A nanobody against a BON domain protein

A lone phenylalanine, on a loop near the end of the chain, is the only aromatic residue in this site on a BON domain-containing protein from Phenylobacterium. The rest is mostly a helix rich in alanine, valine and leucine, and a strand bearing positive charges. The structures and outcomes here are all computed predictions, with no measured affinity behind them.

Target sequence: MPELAIYPISDLRIRVEVQDRLRHTPGLDASDIEVKVDHCEVRLGGVVWSDADALRAVAVAVAVDGVKRVKNTLLVQAKRGGMGTGFLAP

Starting nanobody: QVQLVEYGGGSVQAGGYLRLSCVASGSTSNIHIMGWYRQAPGKERELVASISDGGIPVYADSVKGRFTISRDNAKNTVYLQMNSLKPEDTAVYYCAAFVLLDTYEAYWGQGTQVTVSS

Structure prediction before any mutation:
């Protein structure tokens, strides 16, 4: 068989690998990040706590083998559970 | 449709420094993020540093305080200043550009070797 017949990269493998790399990214709270994959497009959803964290999540996802595109739908919010979140002030 | 060329790789002794640059050409109008990844033999490609067109940098923990990323948007060029180099920094360094329309699509350079000897 030619080398092109090796296993095609599946959306499931991509999703698991993106999730795993995000969880093991130092300094990134990935607990509220949702990962969906469809036809090698990764969609990042949910919540992060800074623009730098959103950028880090995208930078991790694009490096996974087989990823064609990354859709960033992350919401950037102030620190969860702390002051300055939402419209309720202390 | 984006081509990336890395410059500045080479060999240096531990404790030394190198500066990498990467120039993007082609369809460059929507490059939102530029960055550097590295791959040592037998290891997965890992993020070293990236920087948005607004100047927001991201660093791997292993390089924080030693490496500095910067970019010149007008020249579509990204730079990586690597100080206090260690043998574990030895890898092929790849430039990346992430074009944003509706989604991010990544473009990669061919890589430049960095070798740090003790």
């Amino acid at each position: 068989m030619p080398e092109l017949a090796i296993y095609p990269i599946s959306d499931l493998r991509i999703r698991v690998e993106v999730q795993d790399r995000l969880r093991h990214t130092p300094g990134l709270d990935a607990s509220d990040i949702e990962v969906k994959v469809d036809h090698c497009e990764v969609r990042l959803g949910g919540v992060v706590w800074s623009d730098a964290d959103a950028l880090r999540a995208v930078a991790v996802a694009v490096a996974v083998d087989g990823v064609k595109r990354v859709k960033n739908t992350l919401l950037v919010q102030a620190k969860r559970g702390g002051m300055g979140t939402g419209f309720l002030a202390p | 449709q984006v081509q990336l060329v890395e410059y500045g790789g080479g060999s240096v002794q531990a404790g030394g420094y190198l500066r990498l640059s990467c120039v993007a050409s082609g369809s460059t109008s929507n490059i939102h993020i530029m960055g550097w990844y590295r791959q040592a033999p037998g290891k997965e490609r890992e993020l070293v540093a990236s920087i948005s067109d607004g100047g927001i940098p991201v660093y791997a923990d292993s390089v924080k305080g030693r490496f500095t990323i910067s970019r010149d948007n007008a020249k579509n060029t990204v730079y990586l200043q690597m100080n206090s180099l260690k043998p574990e920094d030895t890898a092929v360094y790849y430039c990346a550009a992430f074009v944003l329309l509706d989604t991010y699509e990544a473009y990669w350079g061919q890589g430049t070797q960095v070798t740090v000897s003790s």

Numbering runs sequentially along each chain, not by an antibody scheme. Every swap is in the nanobody and is tried on the best design so far. At the start, the nanobody's framework, CDR1 and CDR2 lie against the target's helix, while CDR3 reaches over to the strand.

What happens with Y104H, in CDR3? It is predicted to bind far more weakly. The nanobody's Tyr104 rests against target Val58, Val70 and Asn72, and its backbone forms a hydrogen bond with that of Val70. Histidine's smaller, more polar ring may suit this spot less well, but the variant has no reliable pose in which to check.

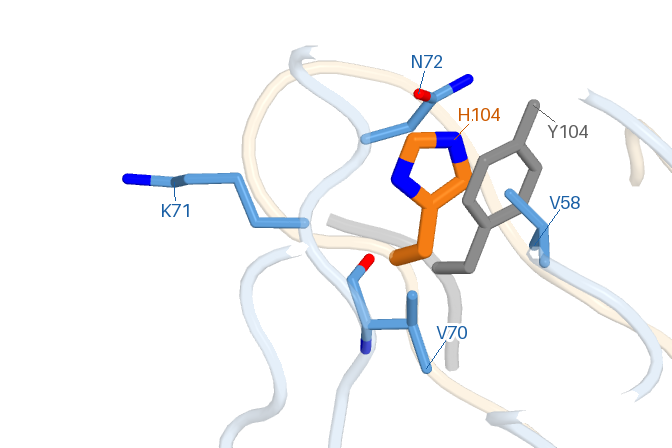
Y104H beside target Val58, Val70, Lys71 and Asn72, with the old side chain gray, the new one orange and the target's residues blue. Here and below, any dashes link polar atoms that lie close in one sampled model; the description keeps to bonds found in a majority of the models.

How does V58M, in CDR2, fare? It is a poorer predicted binder. The nanobody's Val58 sits against Ala52 and Arg56 on the target's helix. Methionine is also hydrophobic but longer and more flexible, so it may fit less neatly, though its complex is too uncertain to show this.

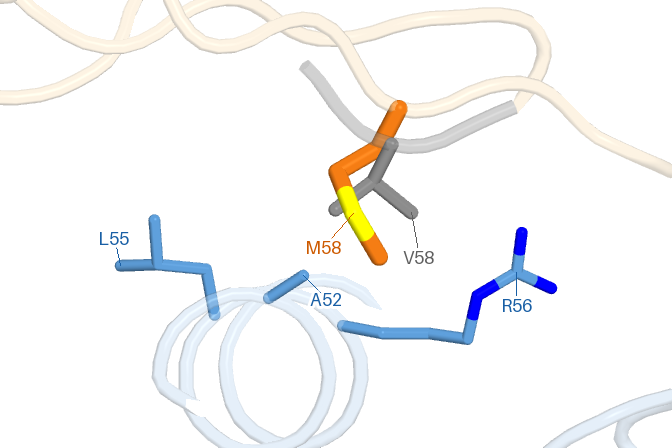
V58M with target Ala52, Leu55 and Arg56.

And V58Q, at the same position? This is predicted to impair binding as well, again without a dependable pose. Glutamine brings a polar amide where valine met target Ala52 and Arg56. Since polar and nonpolar replacements both lose, valine's short, branched shape may be what counts.

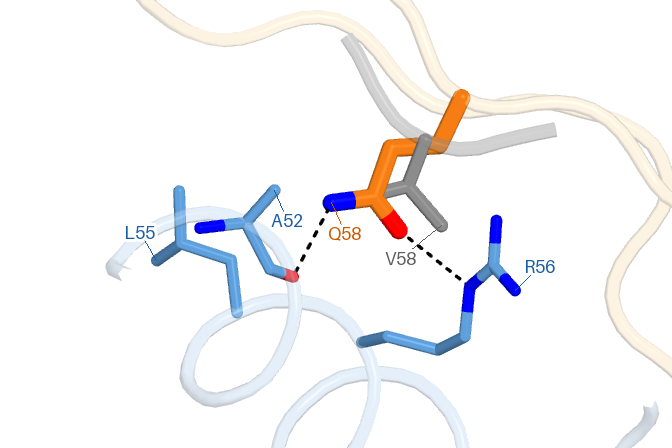
V58Q with target Ala52, Leu55 and Arg56.

What does I33L do in CDR1? It is expected to hurt. Leucine touches target Leu55 just as isoleucine did, but elsewhere the nanobody's Phe98 leaves target Ala59, its Tyr104 leaves target Asn72, and its Asp102 loses a salt bridge to target Lys71. Moving the side chain's branch point may nudge CDR3 out of place.

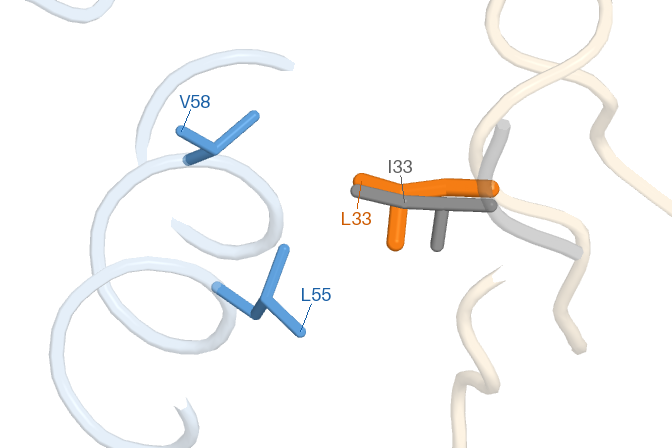
I33L near target Leu55 and Val58.

What comes of P57A, in CDR2? The design is predicted to bind more tightly, and the swap is carried forward. Proline only grazed target Ala52, and alanine only grazes target Leu55, so direct contact explains little. Removing proline's ring frees the backbone, which might let its neighbours settle better on the helix.

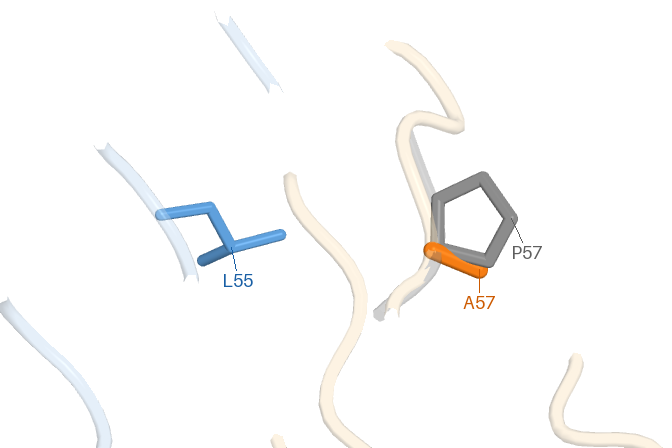
P57A near target Leu55.

How does I33L behave with Ala57 in place? It is inferior by the score to the best design so far. Either residue lies against target Leu55, yet with leucine the nanobody's Phe98 again parts from target Ala59. The repetition suggests that shape at position 33 affects how CDR3 sits.

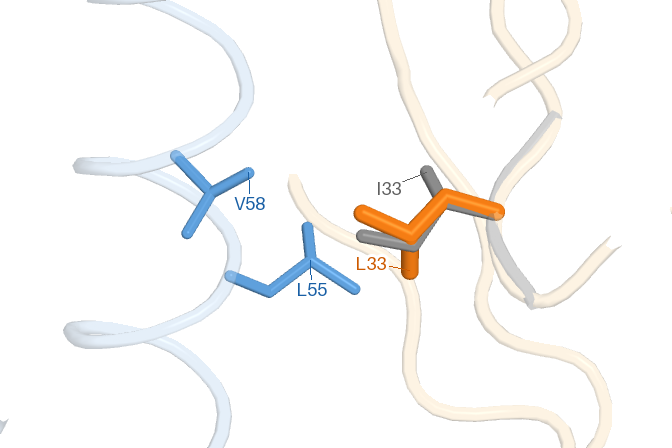
I33L, on the design carrying Ala57, near target Leu55 and Val58.

What about Y104W, in CDR3? It is a much poorer predicted binder. Tryptophan keeps the backbone hydrogen bond to target Val70, but packs against Val70 and Leu88 in place of tyrosine's partners, target Val58 and Asn72. The nanobody's Asp102 also loses its salt bridge to target Lys71, so the larger ring seems to unsettle the loop.

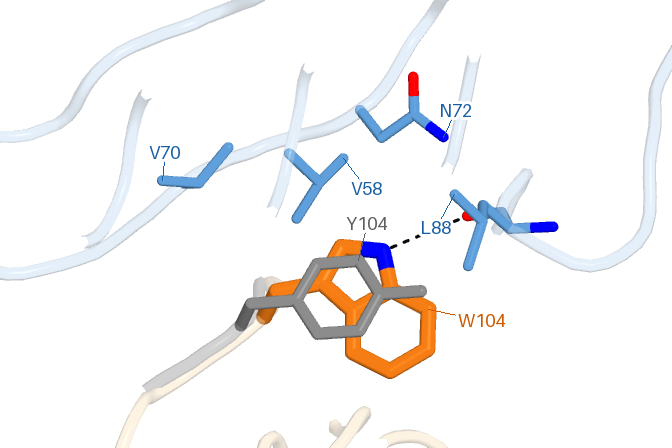
Y104W among target Val58, Val70, Asn72 and Leu88.

What is the effect of E105I, next door in CDR3? It is predicted to improve binding and joins the best design so far. Glutamate only brushed target Lys68, and isoleucine brushes target Lys68 and Arg69. Giving up an acid beside positive charges might seem costly, but it had formed no salt bridge. Isoleucine favors an extended backbone and could steady CDR3 along the strand, although the contacts do not establish that.

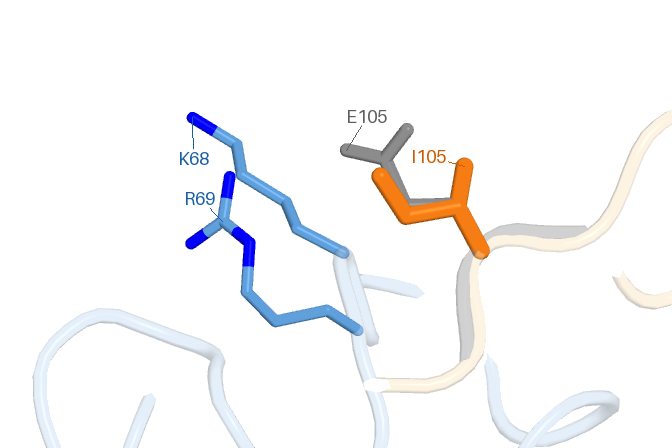
E105I beside target Lys68 and Arg69.

How does V58M do alongside Ala57 and Ile105? It is predicted to impair binding severely. The nanobody's valine now meets target Ala52, Leu55 and Arg56, while methionine keeps Leu55 and Arg56 but lets go of Ala52. That fits the idea that a compact side chain nestles best against this stretch of helix.

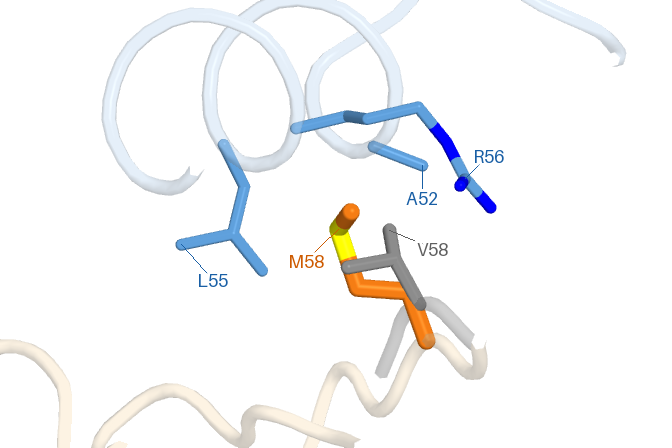
V58M, on the design carrying Ala57 and Ile105, with target Ala52, Leu55 and Arg56.

Where does F98W, in CDR3, lead? It leads to much weaker predicted binding. Phenylalanine covers target Ala59 and Val62, whereas tryptophan holds only Val62. The nanobody's Ser50 gains contact with target Leu55, but its Asp102 loses the salt bridge to target Lys71 and its Thr103 comes off target Val70. The extra bulk probably displaces CDR3 from the strand.

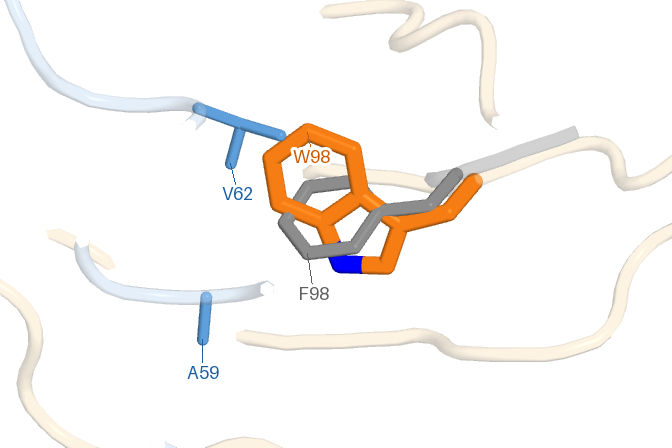
F98W against target Ala59 and Val62.

What does Y104R bring to CDR3? It is expected to hurt badly. Tyrosine's packing on target Val58 and Asn72 and its backbone bond to Val70 give way to a complex that cannot be modelled with confidence. A long, positive side chain may be unwelcome near a strand that already carries target Arg69 and Lys71.

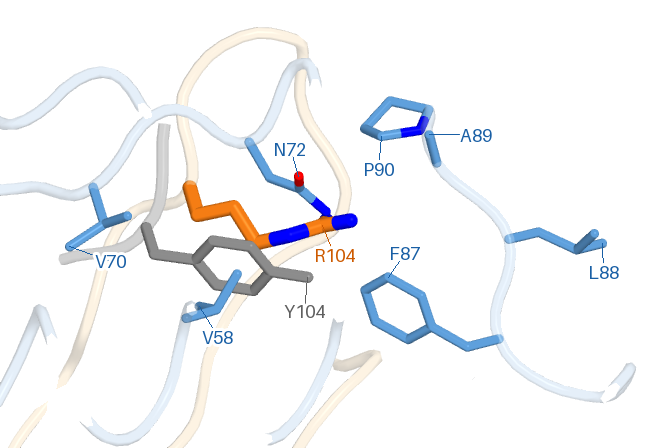
Y104R with target Val58, Val70, Asn72 and the stretch from Phe87 to Pro90.

How does T103P, also in CDR3, turn out? It is a poorer predicted binder. Threonine lies across target Arg69, Val70 and Lys71, and proline keeps the two charged residues while trading Val70 for Glu41. The nanobody gains a backbone hydrogen bond from Arg45 to target Arg21, and its Phe98 reaches target Val58, but these do not make up the loss. Proline's rigid backbone may sit awkwardly where CDR3 pairs with the strand.

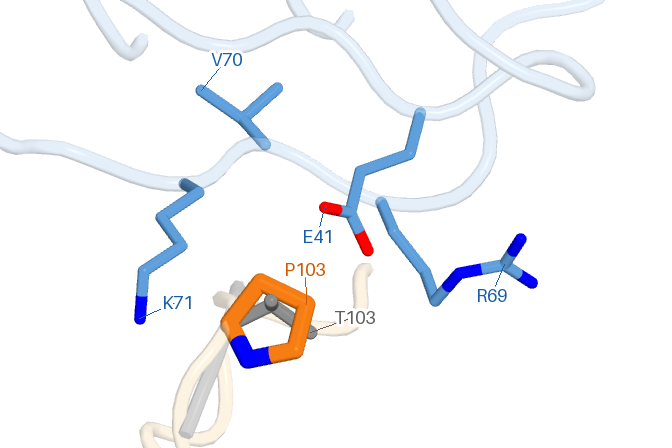
T103P with target Glu41, Arg69, Val70 and Lys71.

What follows from F98L? This is a better predicted binder, and the swap is kept. Leucine holds target Val62 and gives up Ala59, against which the nanobody's Tyr37 now packs. The nanobody's Ala106 reaches target Val62 and its Arg45 makes a backbone hydrogen bond to target Arg21, while its Ile33 eases off target Leu55. Tryptophan also lost Ala59, so the difference is probably size, with the smaller residue letting the surfaces close together.

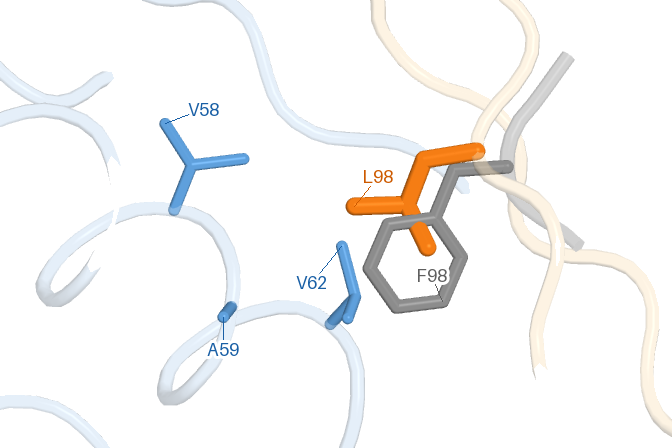
F98L with target Val58, Ala59 and Val62.

What does Y104E do to this design? Predicted binding is about the same, and tyrosine stays. Glutamate keeps the backbone bond to target Val70 and packs on that residue, leaving Val58 and Asn72. Other contacts shuffle: the nanobody's Ile33 regains target Leu55, its Thr103 leaves target Val70, its Trp108 moves from target Ala63 to Val62, and its Ala106 exchanges Val62 for a backbone hydrogen bond with target Lys68. A ring is evidently not essential here, perhaps because an acid suits the positive strand and spares the neighbouring salt bridge.

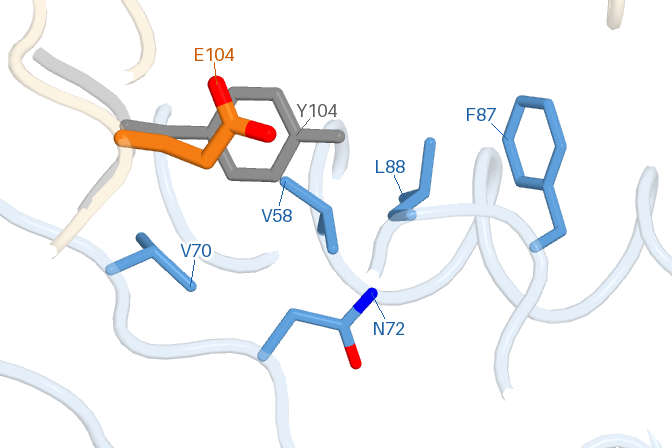
Y104E among target Val58, Val70, Asn72, Phe87 and Leu88.

And Y104R, now that Leu98 is present? It is far inferior by the score. Arginine retains the backbone bond to target Val70 but turns from Val58 and Asn72 toward the target's tail, touching Leu88 and hydrogen bonding to the backbone of Ala89. The nanobody picks up contacts with target Leu55, Arg56 and Arg69, yet its Thr103 and Ala106 leave target Val70 and Val62. As with tryptophan, the salt bridge from its Asp102 to target Lys71 breaks, which may outweigh the gains.

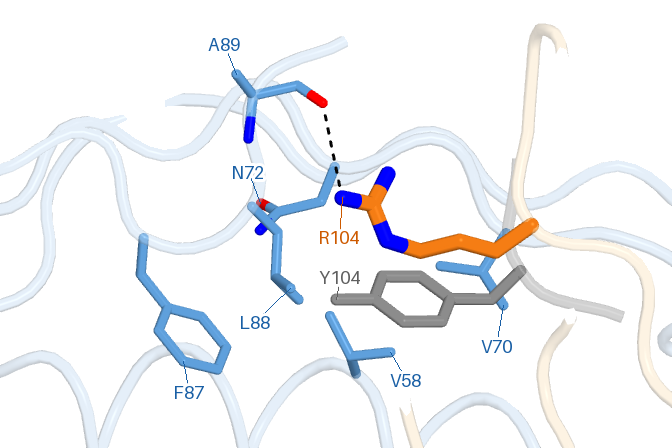
Y104R, on the design carrying Leu98, with target Val58, Val70, Asn72, Phe87, Leu88 and Ala89.

How does S50H, in CDR2, compare? It is predicted to bind more weakly. Serine scarcely reaches target Leu55 and Ala59, and histidine presses against both. However, the nanobody's Val58 loses target Leu55 and its Trp108 loses target Ala63. The ring may act as a wedge, making its own contacts at the expense of others.

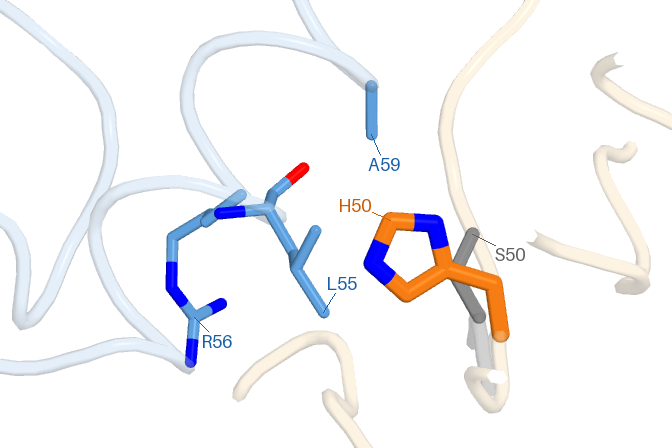
S50H facing target Leu55, Arg56 and Ala59.

What happens with T103G, in CDR3? The round is roughly a tie by the score, so threonine remains. Glycine only skims target Arg69, Val70 and Lys71, where threonine was in firm contact. In return, the nanobody's Leu101 and Asp102 make backbone hydrogen bonds to target Arg69, and its Ile33 returns to target Leu55. Flexibility may repay the lost packing in a way that proline could not.

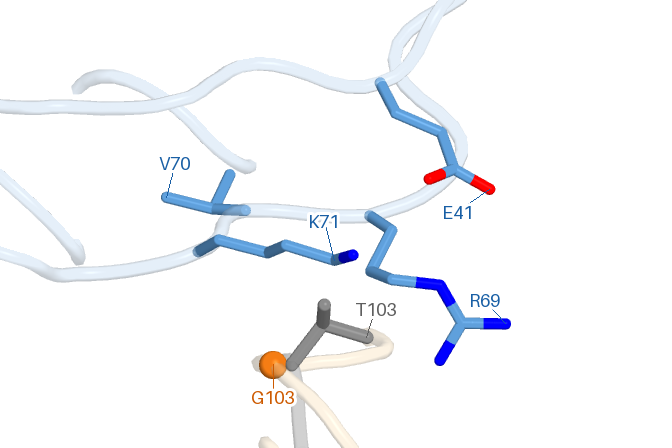
T103G with target Glu41, Arg69, Val70 and Lys71.

What about H32N, in CDR1? Predicted binding hardly changes, and the swap is not adopted. Histidine leans on target Phe87, the site's one aromatic residue, while asparagine just brushes target Leu88. This meeting of rings appears to contribute little.

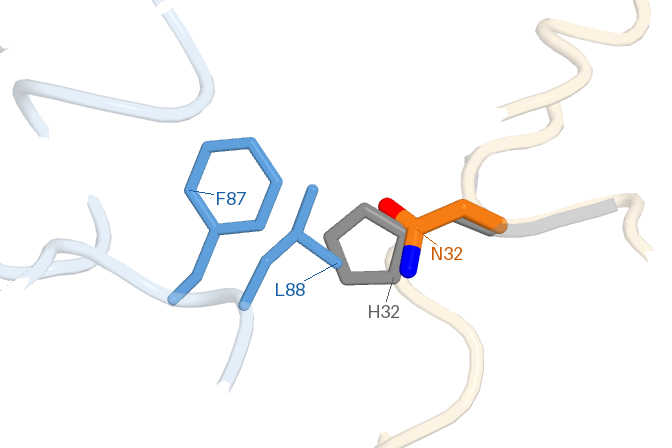
H32N near target Phe87 and Leu88.

How does I33K, beside it in CDR1, fare? It is predicted to impair binding greatly. Isoleucine makes only light contact with target Leu55, Val58 and Phe87, but all are hydrophobic and would be poor company for a charge. That remains an inference, as the lysine variant yields no trustworthy pose.

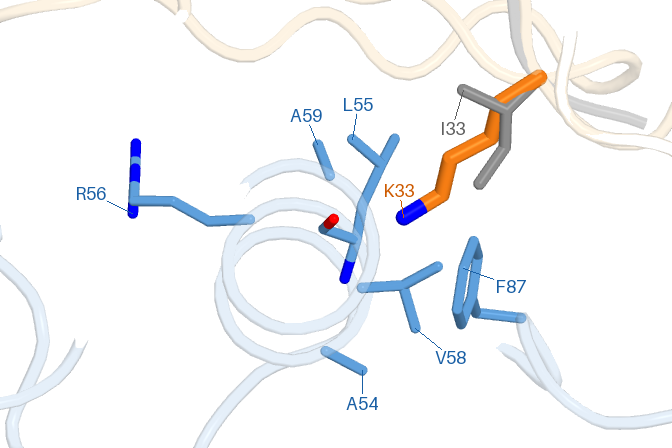
I33K laid onto the earlier design's pose, with target Ala54, Leu55, Arg56, Val58, Ala59 and Phe87.

The best design overall carries P57A/F98L/E105I. It is a far better predicted binder than the start, and its interface is modelled with confidence.

Final nanobody: QVQLVEYGGGSVQAGGYLRLSCVASGSTSNIHIMGWYRQAPGKERELVASISDGGIAVYADSVKGRFTISRDNAKNTVYLQMNSLKPEDTAVYYCAALVLLDTYIAYWGQGTQVTVSS

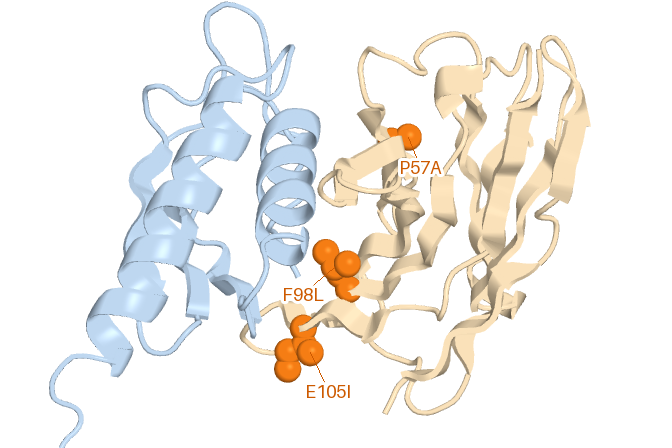
The whole final complex, with the target pale blue, the nanobody pale orange and the side chains that differ from the start as orange spheres.

What, then, does this target want from a binder? On its helix, from Ala52 to Ala63, the predictions favor snug, modestly sized side chains: valine at nanobody position 58, leucine at 98, serine at 50 and isoleucine at 33, even though the last two make only light contact. The nanobody's Tyr37, Leu47, Ile56, Ala106 and Trp108 complete that surface, and its Glu44 pairs with target Arg21, though no round tests them.

Along the target's strand, the predictions favor a CDR3 that keeps Asp102 paired with target Lys71 and the backbone of position 104 bonded to target Val70. Tyrosine or glutamate serves at nanobody position 104, and threonine or glycine at 103. Alanine at 57 and isoleucine at 105 are favored despite scant contact, perhaps through their effect on loop shape.

The predictions argue against longer or bulkier residues at nanobody positions 50, 58 and 98, leucine or lysine at 33, proline at 103, and histidine, tryptophan or arginine at 104. They favor preserving the fit on helix and strand together over gaining a contact that disturbs either.